# Editing a minibinder against a Vibrio DUF4116 domain-containing protein

Target, a DUF4116 domain-containing protein from Vibrio: MYRILPKCLLNQWHYEKLIKLNGVFLKWIPQEMKNYDLCFDALSSDGTLLKYVPNELIDKPMCYEALCRNNNARACVPDSLWDAHCERIIAKKLNGYHCSYI

Starting binder: MSEAELIELFFTGLAEMLVEYLKQRKKEGKISKKELKREKREIRKELKERLRDFRVEEISDKEFERILRSIEKIIDEL

Predicted structure:
């Protein structure tokens, strides 16, 4: 009996669609399917999802996006990537400003 | 929304997407009754196997069975 569906039933397209529905699903996506754009899309939903991003993909733009979305992402930012820009993002949010300097 | 409800949404979303592909093939007359039965079985198997990964750490046996029934309902509508 021949297969109509692909042998690998669940693929990148399925996970991209799920992330657009709810970024929290990043938690349950297989590590090998987590690429940069998928992870960045998830962070737009909630910056604390940075904790589910593979360490090798985390860069400063992701950290800035995560912090702009949610101050609580501070705990998820690697120490090596913490810089003065991160400090400015946090300071602006504490003063009641939305993170709008993009 | 609870962890179990989010897991249910994740799996039913996957089921809907896989089933939708087969619905299109069926509508186009490009899938036999025997092939359809086989593909439904494979979707059921794959999603059940993936759902088992959550059972030890994230959902109870009762929640597992409930979510599995939700998946089966989607597949059986095909």
């Amino acid at each position: 009996m021949y297969r109509i569906l692909p042998k690998c039933l669940l693929n990148q397209w399925h996970y991209e669609k799920l992330i657009k529905l709810n970024g929290v699903f990043l938690k349950w996506i297989p590590q090998e399917m987590k690429n940069y754009d998928l992870c960045f899309d998830a962070l737009s939903s909630d910056g604390t999802l940075l904790k589910y991003v593979p360490n090798e993909l985390i860069d400063k733009p992701m950290c800035y996006e995560a912090l702009c979305r949610n101050n609580n992402a501070r705990a998820c930012v690697p120490d090596s990537l913490w810089d003065a820009h991160c400090e400015r993002i946090i300071a602006k949010k504490l003063n009641g400003y939305h993170c709008s300097y993009i | 929304m609870s962890e179990a409800e989010l897991i249910e949404l994740f799996f039913t979303g996957l089921a809907e997407m896989l089933v939708e592909y087969l619905k299109q093939r069926k509508k186009e007359g490009k899938i036999s009754k025997k092939e359809l039965k086989r593909e439904k079985r494979e979707i059921r198997k794959e999603l059940k196997e993936r759902l088992r990964d959550f059972r030890v750490e994230e959902i109870s046996d009762k929640e597992f069975e409930r979510i599995l029934r939700s998946i089966e309902k989607i597949i059986d509508e095909l």

All structures and binding outcomes here are computed predictions, and none has been tested by experiment.

## Across the binding face

The first mutant, L6R/L18Q/E39A, uses the starting binder as the template. Binder Leu6 packs on target Val24 and Trp28, and binder Leu18 on target Leu9 and His14. Binder Glu39 forms a salt bridge with target Arg3, hydrogen-bonds to the Ile4 backbone and lies against Ile4 and Leu5. Binding is predicted to weaken sharply, and no reliable pose emerges. Making two greasy contacts polar while removing a salt bridge could be costly in several ways, which this mutant cannot separate.

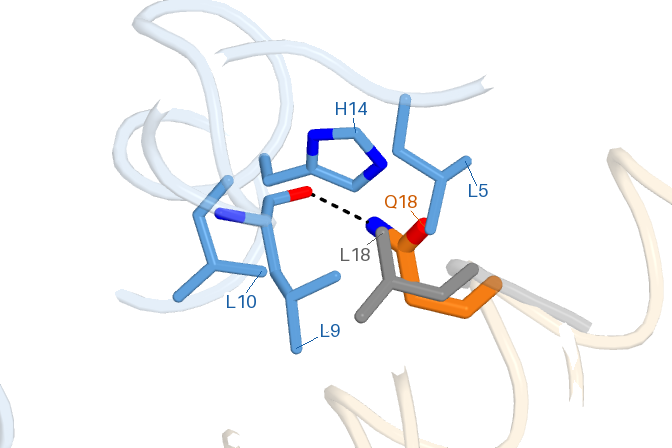
L18Q near target Leu5, Leu9, Leu10 and His14, with the old side chain in gray, the new one in orange and target residues in blue. Dashes in these pictures mark polar contacts in a single prediction; the description keeps to bonds found in a majority of the models.

In L14F/Y21M/R38L, binder Leu14 starts against target Leu10 and Leu18, Tyr21 against target Ile4 and Leu5, and Arg38 against target Met1 and the like-charged Arg3. The modelled interface deteriorates severely, leaving the binder's placement uncertain. A rigid phenyl ring may crowd the two target leucines, outweighing any relief of charge repulsion, though the other edits could also be responsible.

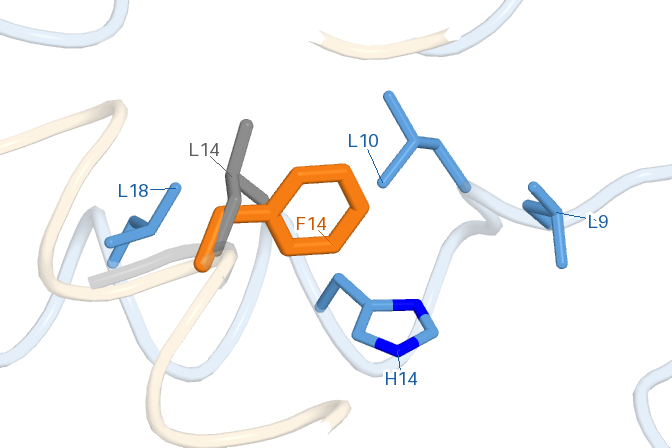
L14F laid onto the template's pose, with target Leu9, Leu10, His14 and Leu18.

L6Y/M17L/E42M returns to binder Leu6, on target Val24 and Trp28. It also changes Met17, which rests on target Trp13, His14, Lys17 and Leu18, and Glu42, which rests on target Arg3. The combination is predicted to strengthen binding and becomes the template.

Tyr6 and Leu17 keep their predecessors' partners, while Met42 only grazes target Arg3 and Leu9. Binder Phe10 gains target Ile29 and binder Leu18 gains target Leu10, as some packing on target residues 3 to 5 falls away. Tyrosine may offer the tryptophan a broader surface, and leucine is less flexible than methionine, but no single edit can claim the gain.

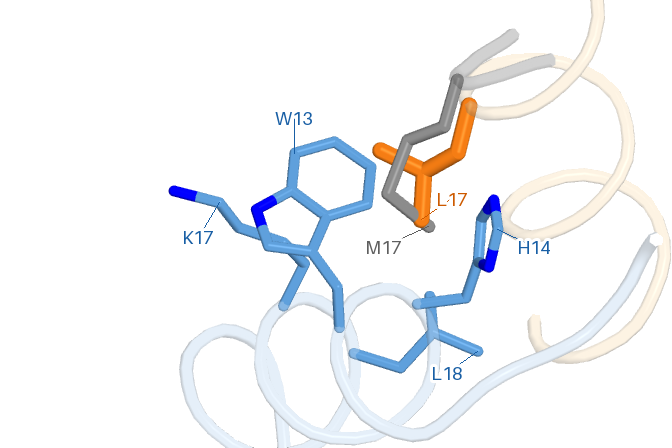
M17L among target Trp13, His14, Lys17 and Leu18.

## Helix 2 and the target's N-terminal segment

I43V removes one carbon from binder Ile43, which packs on target Leu5. Small as the edit is, the modelled interface deteriorates greatly. Val43 has no lasting contact with the target, so it is probably too short to reach Leu5, although one lost contact hardly explains so large an effect.

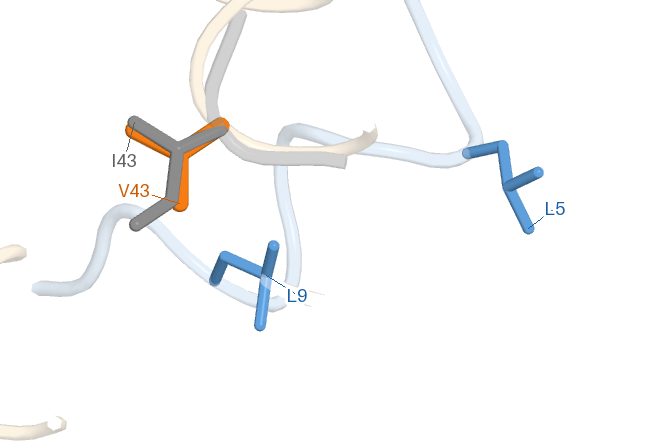
I43V beside target Leu5 and Leu9.

E35K/E39G/L47Q alters three positions on the binder's second helix. Glu35 brushes target Tyr2 and Ile4, Glu39 holds target Arg3 and the Ile4 backbone, and Leu47 packs on target Leu10. Predicted binding is much weaker, with no dependable pose. Losing two acids near an arginine, putting glycine in a helix and making a hydrophobic contact polar are all plausible causes.

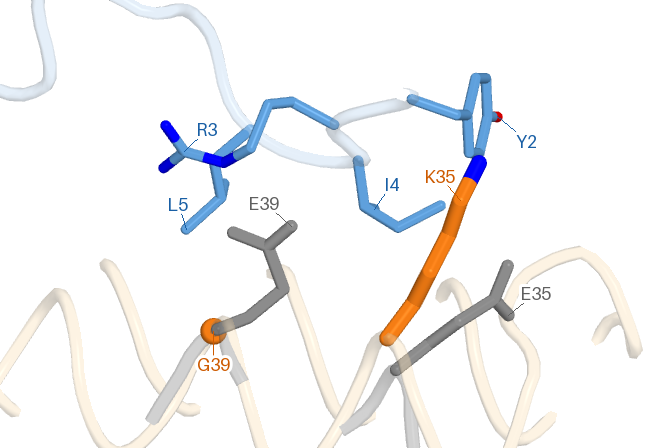
E39G and E35K laid onto the template's pose, near target Tyr2, Arg3, Ile4 and Leu5.

R25Y/L47K/E58P again replaces binder Leu47, the partner of target Leu10. Of the other two, Arg25 just reaches target Ile4, and Glu58 skims target Lys27 and Trp28. The modelled interface deteriorates badly, and no convincing arrangement is found. Lysine is a poor match for a leucine surface, and proline may distort the end of helix 2. Both polar replacements of Leu47 come with other edits, so its importance remains an inference.

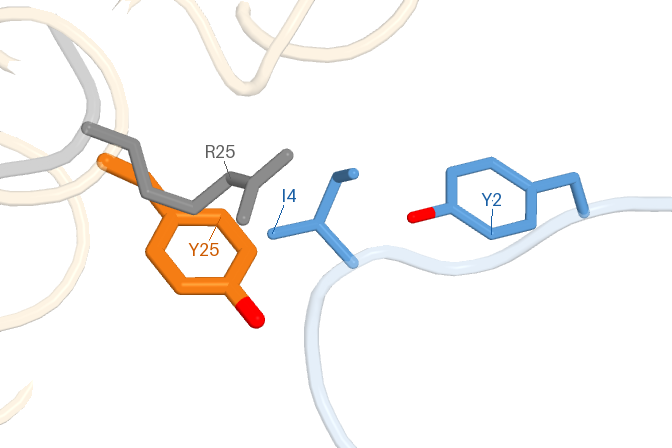
R25Y laid onto the template's pose, beside target Tyr2 and Ile4.

## The aromatic patch and the leucine loop

Y6K/L9P/R38K changes two binder residues facing the target's aromatic patch: Tyr6, on Val24 and Trp28, and Leu9, on Phe25. Binder Arg38, in this template, hydrogen-bonds to the backbone of target Tyr2. The edits are predicted to weaken binding greatly, and the pose becomes uncertain. Proline lacks the backbone hydrogen that a helix needs, so it may disrupt helix 1 just where lysine removes a ring from the patch.

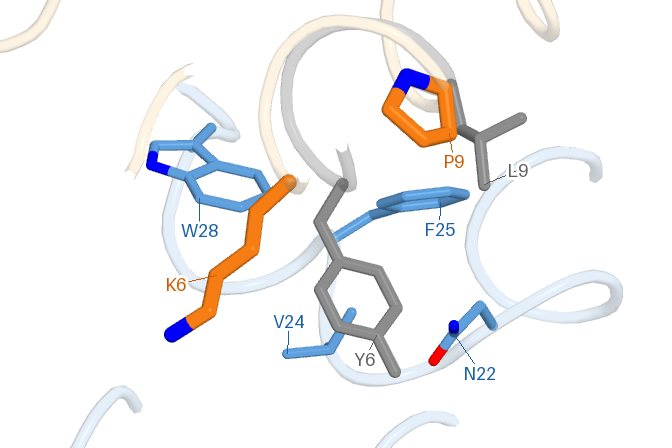
Y6K and L9P facing target Asn22, Val24, Phe25 and Trp28.

F10M/R38E/E46H takes in binder Phe10, which nestles among target Tyr15, Leu18, Phe25, Trp28 and Ile29. Arg38 bonds to the target's Tyr2 backbone, and Glu46 lies on the target's Leu9 and Leu10 loop. Again the modelled interface is far poorer, without a trustworthy pose. Methionine probably cannot fill an aromatic pocket as a flat ring does, though the two charge changes may contribute.

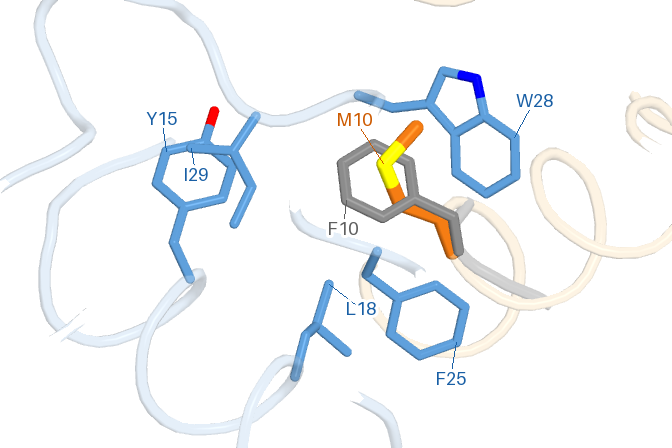
F10M laid onto the template's pose, among target Tyr15, Leu18, Phe25, Trp28 and Ile29.

L18G strips the side chain from binder Leu18, which packs on target Leu9, Leu10 and His14. This is predicted to weaken binding. Gly18 retains only a faint contact with His14, and binder Glu46 also loses target Leu9. Because the edit stands alone, it is good evidence that this leucine matters, probably both for covering the loop and for steadying its own helix.

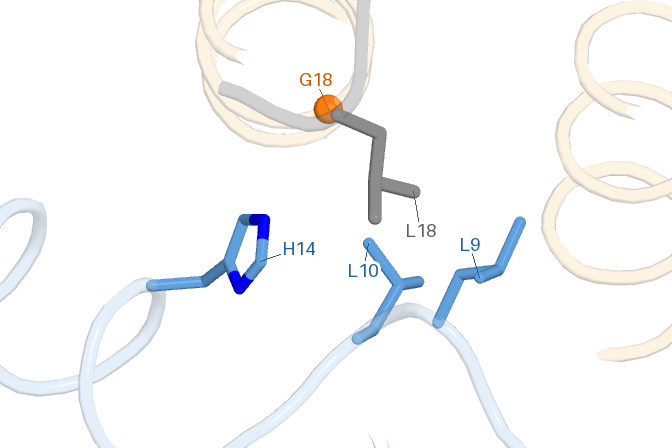
L18G opposite target Leu9, Leu10 and His14.

E58R reverses the charge of binder Glu58, which makes only glancing contact with target Lys27 and Trp28. The modelled interface deteriorates steeply, and the binder has no well-defined placement. Arginine may be repelled by Lys27. Charge acts over a distance, so even a lightly touching acid could be useful here.

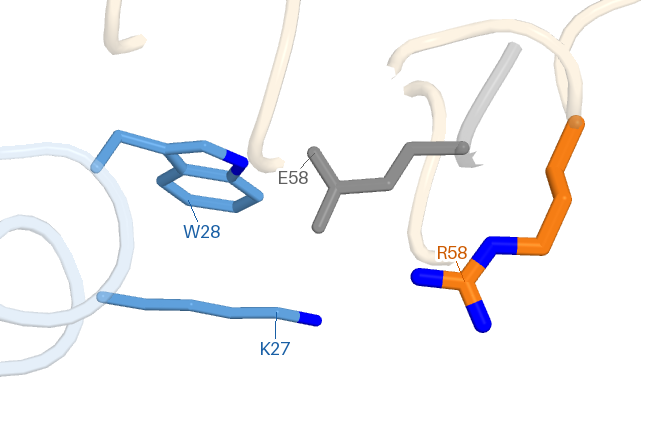
E58R near target Lys27 and Trp28.

L17I/M42L/F54L exchanges one hydrophobic residue for another at three sites. Binder Leu17 lies on target Trp13, His14, Lys17 and Leu18, Met42 grazes target Arg3 and Leu9, and Phe54 packs on target Trp28. Predicted binding weakens. Ile17 no longer reaches target Leu18, while Leu42 and Leu54 keep the same partners. Isoleucine's branching near the backbone may fit less well, or Trp28 may miss its neighboring ring.

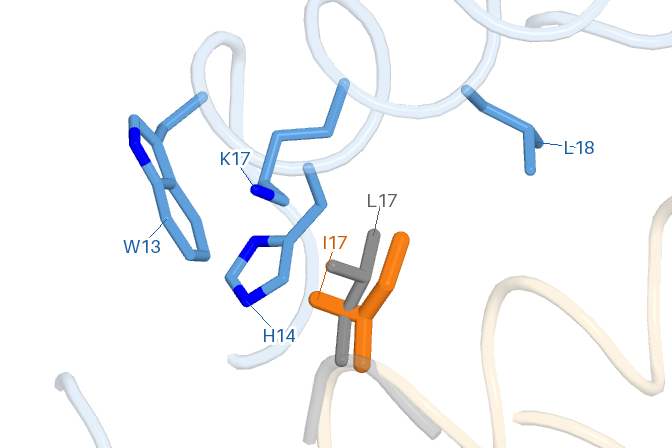
L17I beside target Trp13, His14, Lys17 and Leu18.

L18W/I31L/R50V enlarges binder Leu18, which sits on target Leu9, Leu10 and His14. It also replaces Ile31, on target Ile4, and Arg50, on target Leu10. A large deterioration of the modelled interface follows, with no reliable pose. Tryptophan may be too bulky for the site and valine too short to stand in for arginine. Together with the glycine and glutamine mutants, this suggests that position 18 suits a medium-sized hydrophobic side chain.

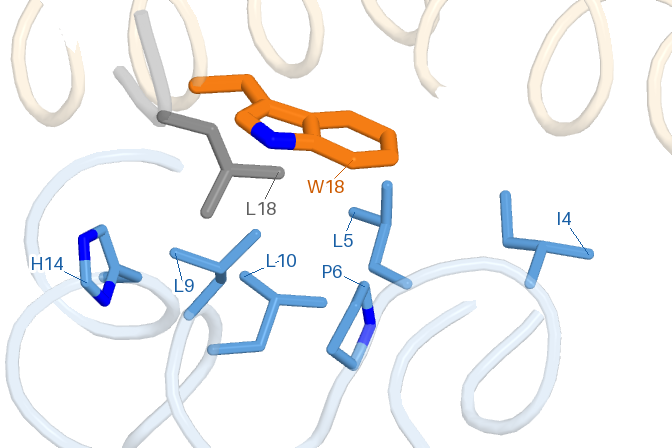
L18W near target Ile4, Leu5, Pro6, Leu9, Leu10 and His14.

## Along the target's helices

Y21E puts an acid in place of binder Tyr21, which packs on target Ile4 and Leu5. The modelled interface improves, and this mutant becomes the template. Glu21 gives up that packing and hydrogen-bonds to target His14. Binder Met42 settles onto target Leu9, while Glu46 loses target Leu10. A polar bond to a helix may be worth more than packing on the potentially mobile end of the target chain.

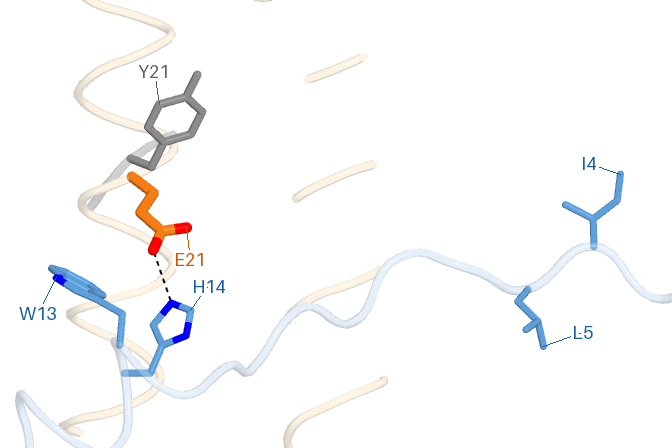
Y21E with target Ile4, Leu5, Trp13 and His14.

G13A adds a methyl group at binder Gly13, which lightly touches target Leu18. The edit is predicted to weaken binding markedly. Ala13 brushes target Leu18 and Leu21, and binder Phe10 loses target Ile29. Alanine usually stabilizes a helix, but with these particular neighbors the methyl may nudge helix 1 out of position. The contacts only partly explain the size of the loss.

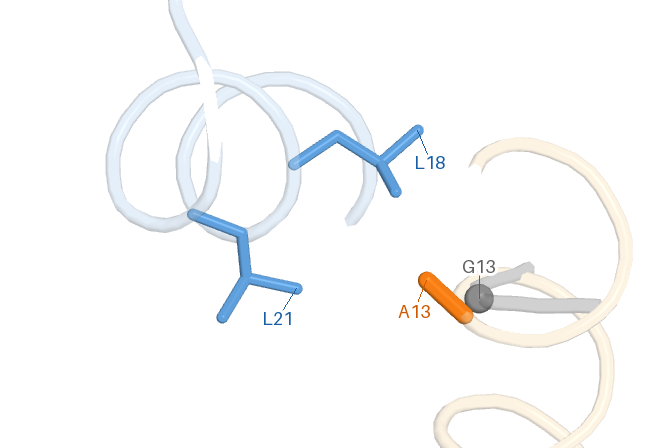
G13A facing target Leu18 and Leu21.

V56D/E58I/K73R changes binder Glu58, at the edge of target Lys27 and Trp28, along with Val56 and Lys73, neither of which keeps contact with the target. The modelled interface is much poorer, even though Ile58 now packs on Trp28. Losing the acid near Lys27 would fit the arginine and proline mutants at this position, but Asp56 could also unsettle the binder's helix.

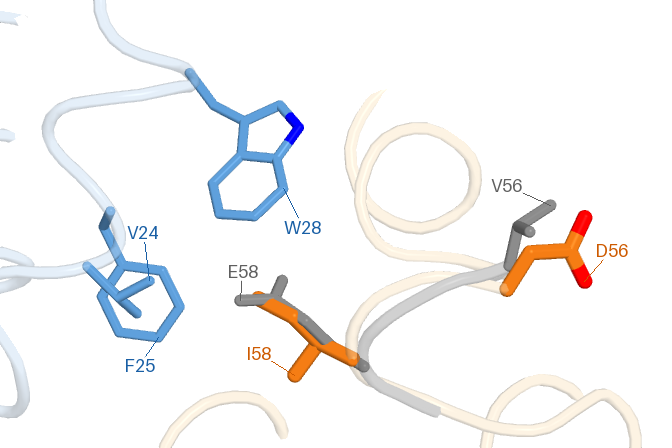
E58I and V56D, with the template laid onto the mutant's pose, near target Val24, Phe25 and Trp28.

L9E/G13A/L14M revisits binder Gly13, beside target Leu18. It also changes binder Leu9, on target Phe25, and Leu14, on target Leu10 and Leu18. Together the edits are predicted to strengthen binding, and all three are carried forward.

Glu9 still packs on Phe25 and adds a hydrogen bond to target Asn22. Met14 keeps both leucines, and Ala13 skims target Leu18, Leu21 and Phe25. Binder Arg50 packs on target Leu10 and hydrogen-bonds to Tyr15, while Phe10 loses target Leu18 and Ile29 and Leu17 loses target Trp13. The alanine that was costly alone is now accommodated, perhaps because flexible methionine and the new polar bonds let the helix sit differently. An edit's effect can depend on its neighbors.

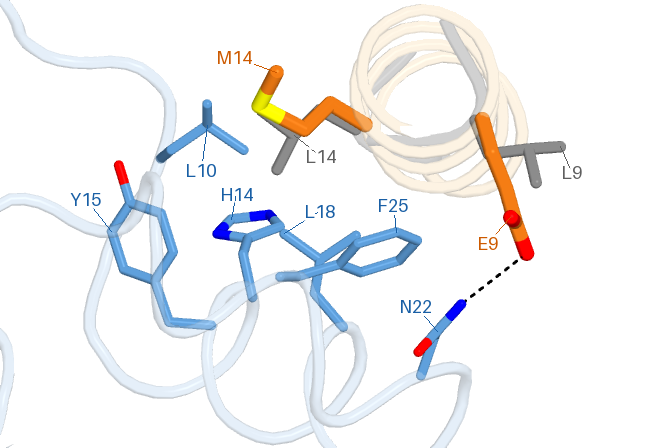
L14M and L9E with target Leu10, His14, Tyr15, Leu18, Asn22 and Phe25.

## What the target wants

The best design carries L6Y/L9E/G13A/L14M/M17L/Y21E/E42M. It has a confidently modelled interface and is predicted to bind far more strongly than the starting binder.

Its sequence: MSEAEYIEEFFTAMAELLVEELKQRKKEGKISKKELKREKRMIRKELKERLRDFRVEEISDKEFERILRSIEKIIDEL

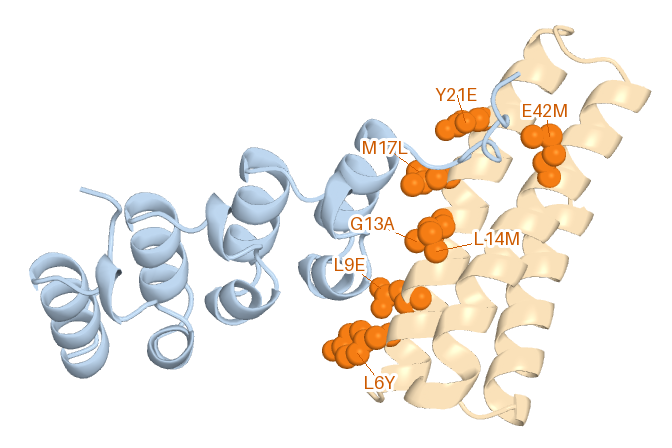
The whole final complex, with the target in pale blue, the binder in pale orange and side chains that differ from the start as orange spheres.

The predictions favor covering two hydrophobic areas. Around target Val24, Phe25 and Trp28, the binder presents rings at positions 6, 10 and 54, supported by Ile7. Across target Leu9, Leu10, His14 and Leu18, it uses medium-sized, unstrained aliphatic side chains: Met14, Leu17, Leu18 and Met42, with Glu46 and Arg50 adding packing. Many of these preferences come from combined edits and remain tentative.

At the rim, the models favor matched polar partners: binder Glu3 with target Lys27, Glu9 with Asn22, and Arg50 with Tyr15. Glu21 is favored over tyrosine, although its bond to target His14 is not evident in the final model. Ile43 and Glu58 are also worth keeping despite lacking clear final contacts, since an edit to either alone is predicted to be very costly.

The predictions argue against shortening the side chain at 18 or 43, placing a positive charge at 58, and introducing Ala13 on its own. Less directly, they discourage bulky rings at 14 or 18, positive charges at 6, polar residues at 47, and prolines within the helices.